Designing a nanobody against a YD repeat-containing protein

The target is a YD repeat-containing protein from Actinomycetes.

Target sequence, possibly a single domain of the protein: MEYRWRYQDEQGREVDTSGSDTFADQVDAEDWLSAHWPELRAAGVASVTLLHNESEVYGPMSLSPAD

Starting nanobody, numbered sequentially rather than by an antibody scheme: EVQLVESGGGLVQPGGSLRLSCAASGFTISSNYSIHWVRRAPGKGEELVARIFPNVGTTYYADSVKGRFTISADISKNTAYLQMNSLRVEDTAVYYCARGFLFAGIGGYIGLLDHWGQGTLVTVSS

Predicted complex (target, then binder):
């Protein structure tokens, strides 16, 4: 039904953040992430996994710039 | 150090095809960066044409080009491509390749694209 992000810390443990949003479309979830990744990193999130109806679409994907 | 170099532009008749290339250096296109094609037509602002995020293999296309343009990437050559088929006069523009972190560049976030190529001109004229 809906897309959401699973957040994980550097040890791979799930992290709760405020504002656990769900999205109707994959592009909306991806747009949201591109706007909010700095605050996720500040909250201890190291990687994200995209879920659709609780099934993994892709991930974990690091929030650290490769440069 | 980060550079994007476009090539493949030119003059083509309506209905024709061109393939644009975007050679990247200073970073790996399979990393956490997306590659975008943005065009600027005479008298118009920037339009995001296509995006690829090679890390997870997702793409996006503007409605104006869906079914006609295909974005792709060759990781071994660190190069992205835009295959443009069924070209129309309104596709005439300077086409830029640009990089964004994650999926940056959609919905008016082109200011978050941190590195831009110099552009390649595509002219579609009979």
């Amino acid at each position: 039904m809906e897309y959401r992000w699973r957040y994980q810390d550097e040890q791979g443990r799930e992290v709760d953040t405020s504002g656990s949003d769900t999205f109707a479309d994959q592009v909306d979830a991806e747009d949201w992430l591109s706007a909010h990744w700095p605050e996720l990193r500040a909250a201890g999130v190291a990687s994200v996994t995209l879920l659709h109806n609780e099934s993994e679409v892709y991930g974990p994907m690091s929030l650290s710039p490769a440069d | 150090e980060v550079q994007l170099v476009e090539s493949g532009g030119g003059l083509v008749q309506p209905g024709g095809s061109l393939r644009l290339s975007c050679a990247a250096s200073g970073f790996t296109i399979s990393s956490n960066y997306s590659i975008h094609w943005v065009r600027r037509a005479p008298g118009k602002g920037e339009e995001l044409v296509a995006r690829i995020f090679p890390n997870v293999g997702t793409t996006y296309y503007a409605d104006s080009v869906k079914g006609r343009f295909t974005i792709s990437a060759d990781i071994s050559k660190n190069t992205a491509y835009l295959q443009m088929n069924s070209l129309r006069v309104e596709d005439t523009a300077v086409y830029y390749c640009a990089r964004g972190f994650l999926f940056a560049g959609i919905g008016g976030y082109i200011g978050l694209l941190d590195h831009w190529g110099q552009g390649t001109l595509v002219t579609v004229s009979s």

All structures and binding effects described here are computed predictions, and it would take experiments to confirm them.

Problem: What happens when the starting binder takes T58S/I106Q, one change in its CDR2 loop and one in CDR3?

Solution: The pair gives a predicted gain and becomes the running best. Binder Ile106 rested against target Asp31, and Gln106 hydrogen bonds to it, an amide being a more natural partner for a carboxylate than a hydrocarbon is. Binder Ser58 gives up the contact threonine made with target Tyr58, while binder Tyr33 gains a hydrogen bond to the backbone of target Ala66. The new bonds may explain the gain, but neither change can be credited alone.

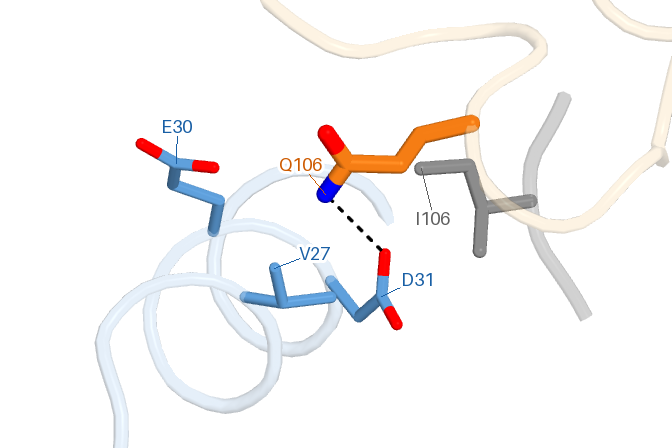
I106Q beside target Val27, Glu30 and Asp31, with the old side chain in gray, the new one in orange and target residues in blue. In every panel, a dashed line is a polar contact in that particular model; some don't hold up in repeat predictions, and the text doesn't count them.

Problem: How does the running best respond to F103L in CDR3?

Solution: It ranks worse. Binder Phe103 lies against target Glu30, Tyr58 and Met61, and its backbone hydrogen bonds to target Ser34. The leucine variant cannot be placed reliably on the target, so its contacts are unknown. Leucine is hydrophobic too, which suggests that the ring's size or flat shape matters here.

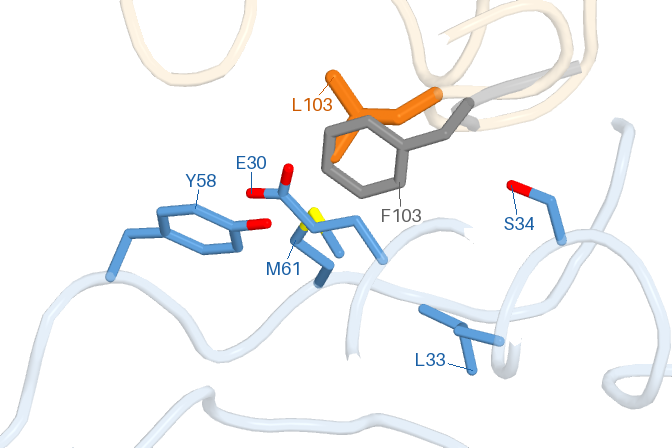
F103L with target Glu30, Leu33, Ser34, Tyr58 and Met61.

Problem: What comes of V56A/F101L, which shrinks hydrophobic side chains in CDR2 and CDR3?

Solution: The modelled interaction gets weaker. In the running best, Val56 touches target Tyr58, and Phe101 nestles against target Trp37, Leu63, Ser64 and Pro65. No dependable arrangement emerges for the variant. Smaller side chains probably cover less of these surfaces, though either change could be responsible.

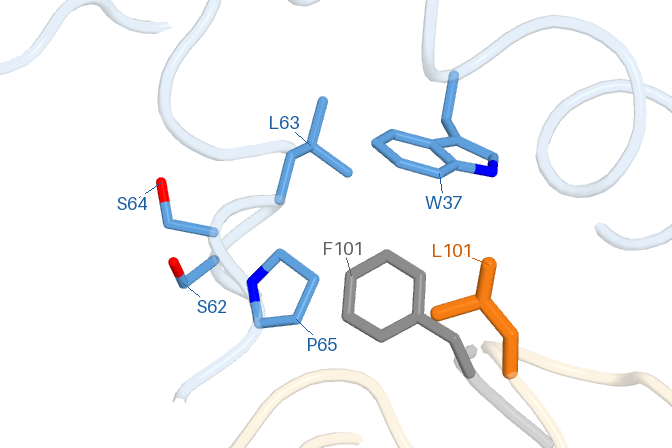
F101L with target Trp37, Ser62, Leu63, Ser64 and Pro65.

Problem: What does N32G do in CDR1?

Solution: This change is predicted to diminish binding. Binder Asn32 hydrogen bonds to the target backbone at Ser62 and Ser64. Glycine has no side chain to make those bonds and also loosens a loop, and either effect could explain why the variant has no well-defined position on the target.

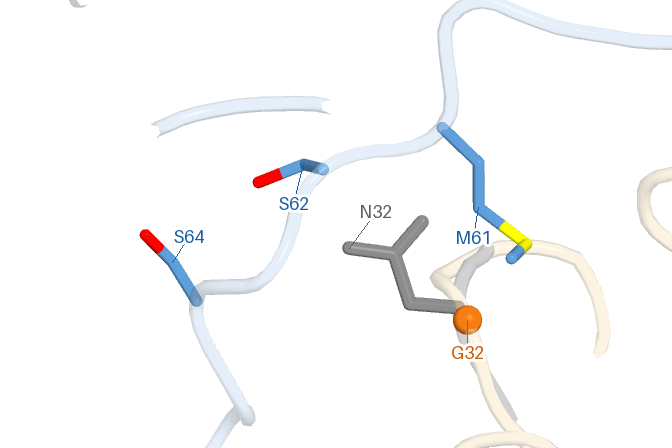
N32G with target Met61, Ser62 and Ser64.

Problem: How does F101V/L102G, at adjacent CDR3 positions, fare?

Solution: It brings a large predicted loss. Binder Phe101 covers target Trp37 and the stretch from Leu63 to Pro65, while binder Leu102 meets target Leu33, Trp37 and Met61. Together they span a hydrophobic patch formed by a helix and a loop. Valine and glycine would presumably leave much of it uncovered, although the variant's placement is too uncertain to show this.

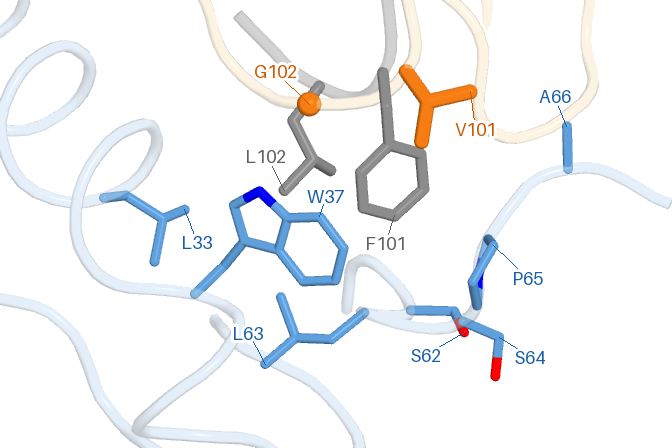
F101V/L102G with target Leu33, Trp37 and Ser62 through Ala66.

Problem: What is the effect of V56T/L102S/F103L/A104V, spread over CDR2 and CDR3?

Solution: The variant underperforms in silico, and its contacts cannot be assigned with confidence. Hydroxyl-bearing side chains replace binder Val56, which touches target Tyr58, and binder Leu102, which sits in the hydrophobic patch. The binder also loses the Phe103 ring and gains bulk at Ala104, which only grazes target Ser34. Reduced hydrophobic contact is a plausible cause, but the separate effects are unknown.

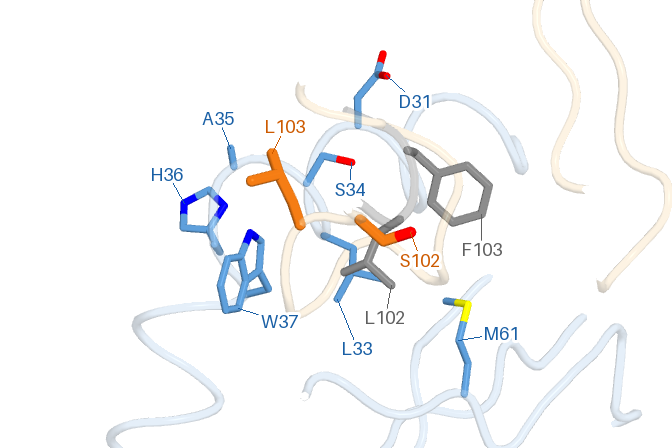
L102S/F103L, with the variant overlaid on the earlier design's position, near target Asp31, Leu33, Ser34, Trp37 and Met61.

Problem: Where does T28S/Y109N, in CDR1 and CDR3, leave the design?

Solution: It ranks better, and both changes join the running best. Neither binder position holds a lasting contact with the target before or after, so the contacts do not explain the gain. An indirect effect on loop shape is one possibility.

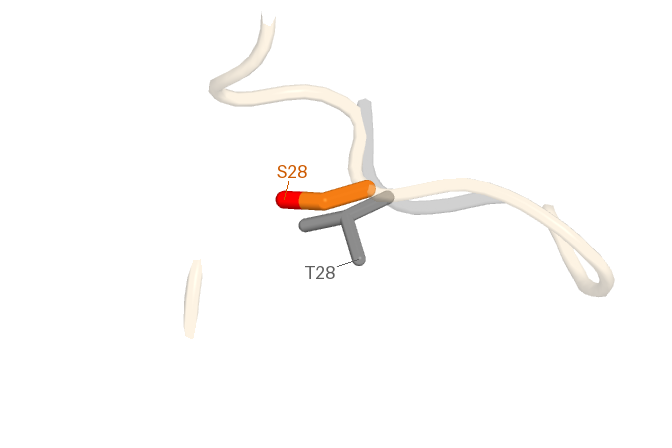
T28S, with no target residue close enough to be drawn.

Problem: What happens with F101M/F103L, which replaces two CDR3 rings with nonaromatic hydrophobic side chains?

Solution: The modelled interaction gets much weaker, with no trustworthy bound structure. Binder Phe101 had covered target Trp37 and the nearby loop, and binder Phe103 had reached target Glu30, Leu33, Tyr58 and Met61. F103L alone cost less, which hints that methionine is a poor substitute at 101, although that trial began from a slightly different binder.

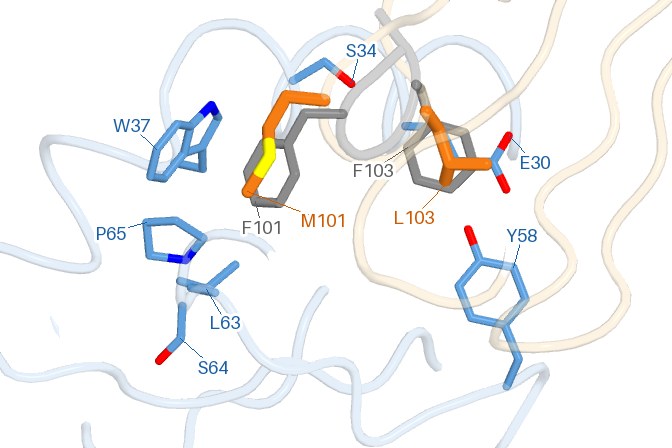
F101M/F103L with target Glu30, Ser34, Trp37, Tyr58, Leu63, Ser64 and Pro65.

Problem: How does G26Y/V56Y, adding a tyrosine to each of CDR1 and CDR2, compare with the running best?

Solution: The result is a predicted loss. Binder Gly26 brushed target Asp67, whereas Tyr26 finds no steady partner. Binder Tyr56 keeps valine's contact with target Tyr58 and extends to Met61, so the contacts offer no clear explanation. The cost could lie in losing glycine's backbone freedom or in accommodating either ring.

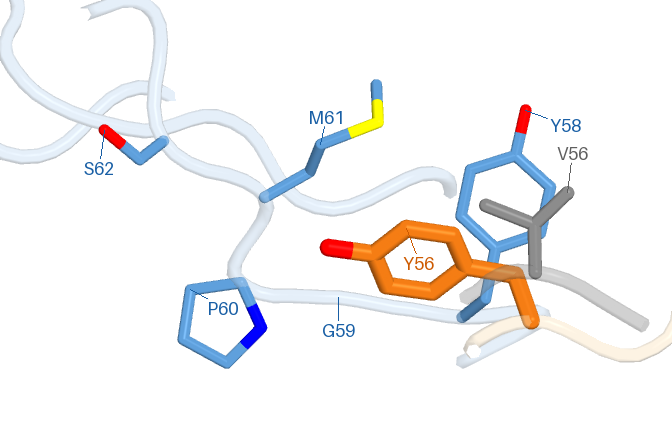
V56Y with target Tyr58, Gly59, Pro60, Met61 and Ser62.

Problem: What does N55L do in CDR2?

Solution: It is predicted to boost binding and is carried forward. Binder Asn55 made only glancing contact with target Met61, while Leu55 settles against it. Methionine's side chain is largely nonpolar, so exchanging an amide for a hydrocarbon of similar size probably gives it a better matched neighbor. This time the gain belongs to a single change.

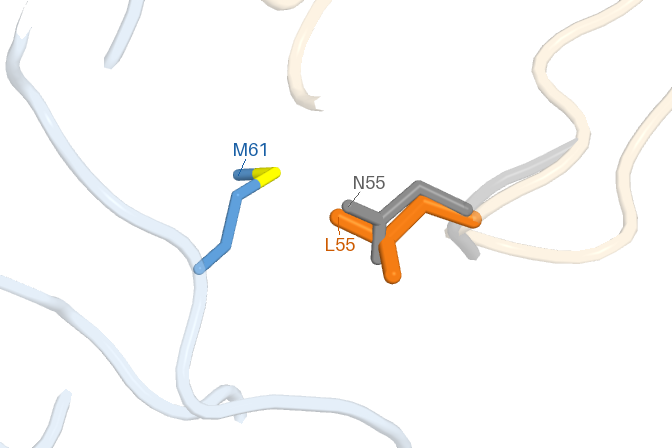
N55L with target Met61.

Problem: What about F53L, two positions away in the same loop?

Solution: Predicted binding is essentially unchanged, and the running best keeps Phe53. Either side chain touches target Met61, so a ring seems optional here. Elsewhere, target Glu30 gains a salt bridge from binder Arg51 and a hydrogen bond from binder Ser58. Binder Val56 reaches target Met61, while binder Phe103 loses target Tyr58. These shifts bring no clear net benefit.

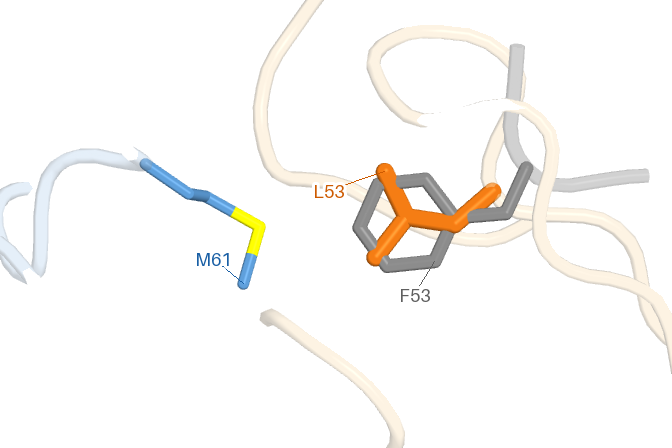
F53L with target Met61.

Problem: How does S28T/L55A/V56I/F103P, involving all three CDR loops, turn out?

Solution: It ranks far worse and has no reliable placement. Binder Ser28 had no steady contact, but Leu55 and Val56 met target Met61 and Tyr58, respectively. Proline at binder position 103 removes the ring, restricts the backbone and lacks an amide hydrogen, all where the backbone had bonded to target Ser34. That makes it a likely contributor, though shortening Leu55 or the other changes may also matter.

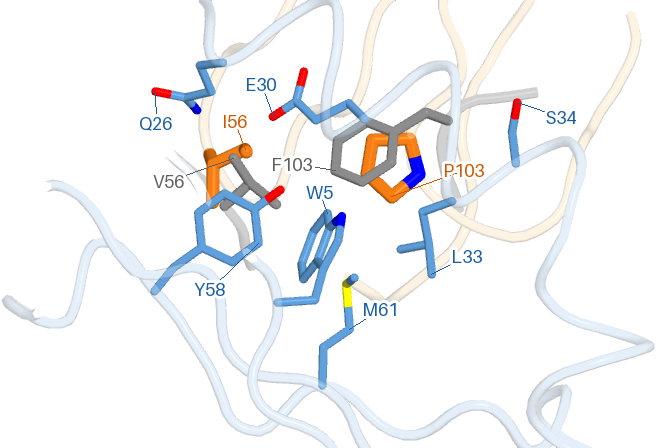
V56I/F103P with target Trp5, Gln26, Glu30, Leu33, Ser34, Tyr58 and Met61.

Problem: What follows from L102F, which puts a ring between the two CDR3 phenylalanines?

Solution: A large predicted loss follows. Binder Phe102 touches the same target residues as leucine did: Leu33, Trp37, Met61 and Leu63. However, binder Phe101 loses target Leu63, and binder Phe103 loses target Met61. The larger, stiffer side chain appears to occupy the site at its neighbors' expense, suggesting that fit matters more here than added hydrophobic surface.

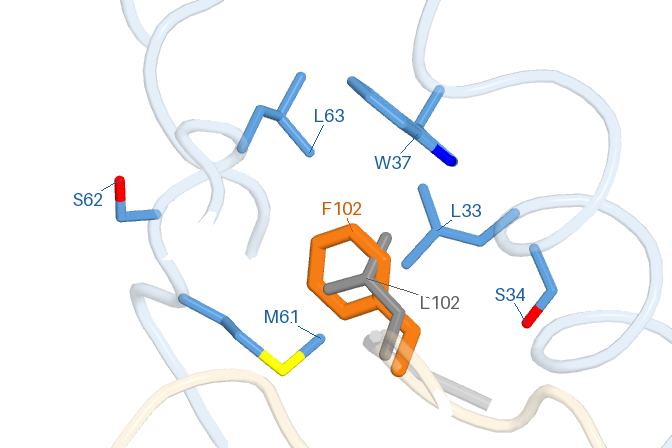
L102F with target Leu33, Ser34, Trp37, Met61, Ser62 and Leu63.

Problem: How does the binder fare with L102I/F103N in CDR3?

Solution: It underperforms by a wide margin in silico, and where it would sit is unclear. Isoleucine branches closer to the backbone than leucine, which may alter the fit against target Leu33, Trp37, Met61 and Leu63. Asparagine puts a small polar group where a ring had covered target Leu33, Tyr58 and Met61. Either could contribute.

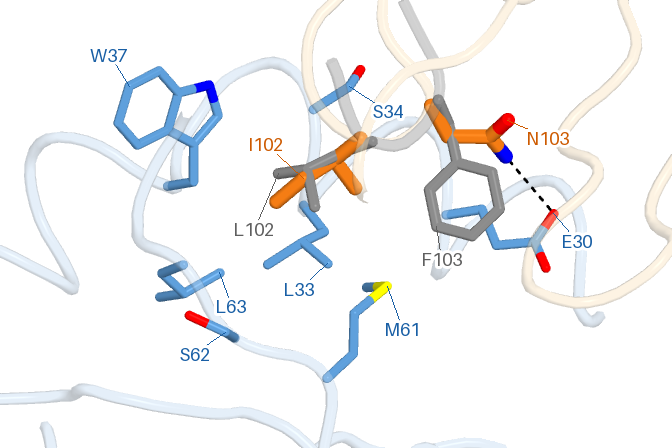
L102I/F103N with target Glu30, Leu33, Ser34, Trp37, Met61, Ser62 and Leu63.

Problem: What is the effect of L55W/F103Y, enlarging one side chain in CDR2 and one in CDR3?

Solution: The pair is predicted to diminish binding sharply. Binder Trp55 spreads over target Tyr58, Gly59, Pro60 and Met61, where leucine met only Met61. Binder Tyr103 keeps the contact with target Glu30 and the backbone bond to Ser34, but trades nonpolar contact with Leu33, Tyr58 and Met61 for a hydrogen bond to Tyr58. Its hydroxyl may pull the ring out of place, although the tryptophan cannot be ruled out as a cause.

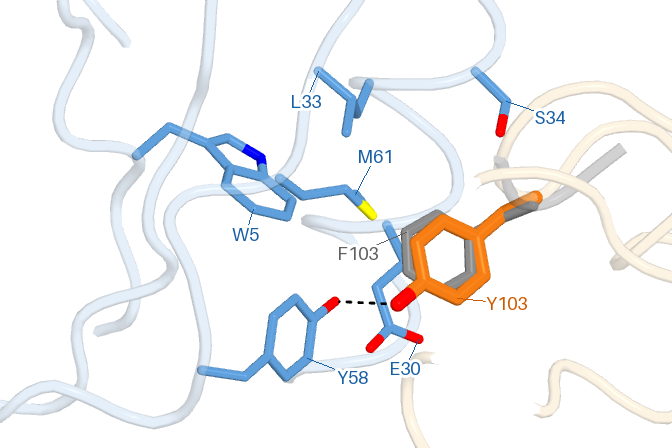
F103Y with target Trp5, Glu30, Leu33, Ser34, Tyr58 and Met61.

Problem: What does S30N do in CDR1?

Solution: The variant ranks about level with the running best, which keeps Ser30. Neither serine nor asparagine engages the target consistently at this binder position, so an exchange between small polar residues plausibly has little to disturb.

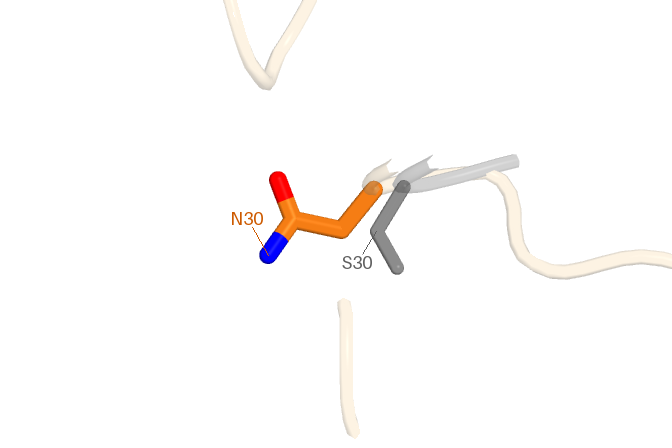
S30N, with no target residue near enough to appear.

Problem: What comes of R51N/F53L/P54A/I110L, with three changes in CDR2 and one in CDR3?

Solution: This variant outperforms the running best in silico and replaces it. Binder Leu53 keeps the contact with target Met61, and the other changed positions have no steady target partner before or after. Elsewhere, binder Asn32 gains a hydrogen bond to the backbone of target Ala66 as binder Tyr33 loses its own. Binder Ser58 bonds to target Glu30, and target Met61 gains contact with binder Val56 while losing binder Phe103. F53L alone was neutral, so the gain seems to need at least one of the other changes, perhaps through reshaped loops.

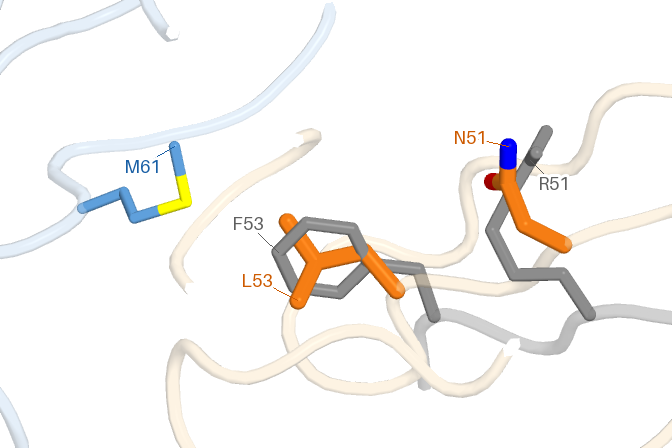
R51N/F53L with target Met61.

That design is the overall best, and it ranks far better than the starting nanobody. It carries T28S/R51N/F53L/P54A/N55L/T58S/I106Q/Y109N/I110L, and its interface is predicted with confidence.

Final sequence: EVQLVESGGGLVQPGGSLRLSCAASGFSISSNYSIHWVRRAPGKGEELVANILALVGSTYYADSVKGRFTISADISKNTAYLQMNSLRVEDTAVYYCARGFLFAGQGGNLGLLDHWGQGTLVTVSS

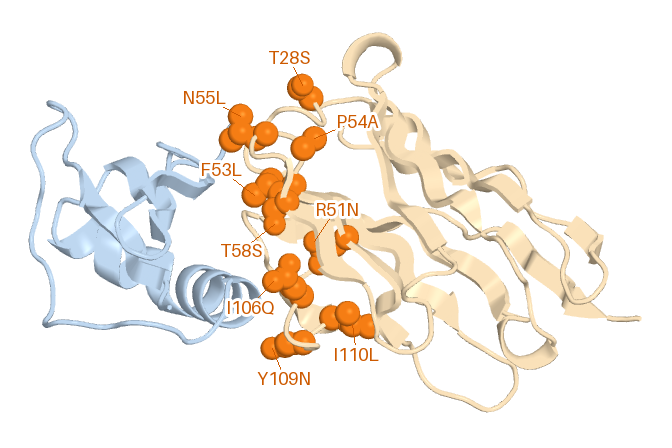
The whole final complex, with the target in pale blue, the binder in pale orange and side chains that differ from the start as orange spheres.

Against this target, the predictions favor a closely fitted hydrophobic core of binder Phe101, Leu102 and Phe103. In the final model the first two cover the patch around target Leu33, Trp37, Met61 and Leu63, while the third lies against target Glu30 and Tyr58. Beside this core, medium-sized nonpolar side chains suit CDR2: binder Leu53, Leu55 and Val56 gather around target Met61, with leucine preferred to asparagine at 55 and about equal to phenylalanine at 53.

Around the core, the predictions favor polar partners. Binder Asn32 bonds to the target backbone at Ser62, Ser64 and Ala66, and the binder backbone at Phe103 and Ala104 bonds to target Ser34. The target's acidic residues are met by hydrogen bond donors or positive charge: Glu30 by binder Ser58 and Gln106, Asp31 by Gln106, and Asp67 by a salt bridge from binder Arg99.

The predictions argue against removing the binder's Asn32 side chain, enlarging Leu102 to phenylalanine or reducing Phe103 to leucine. Every variant that alters binder positions 101 to 103 ranks lower, as does every variant that alters Val56, though the latter always comes with other changes. They favor keeping that core intact and adjusting the positions around it.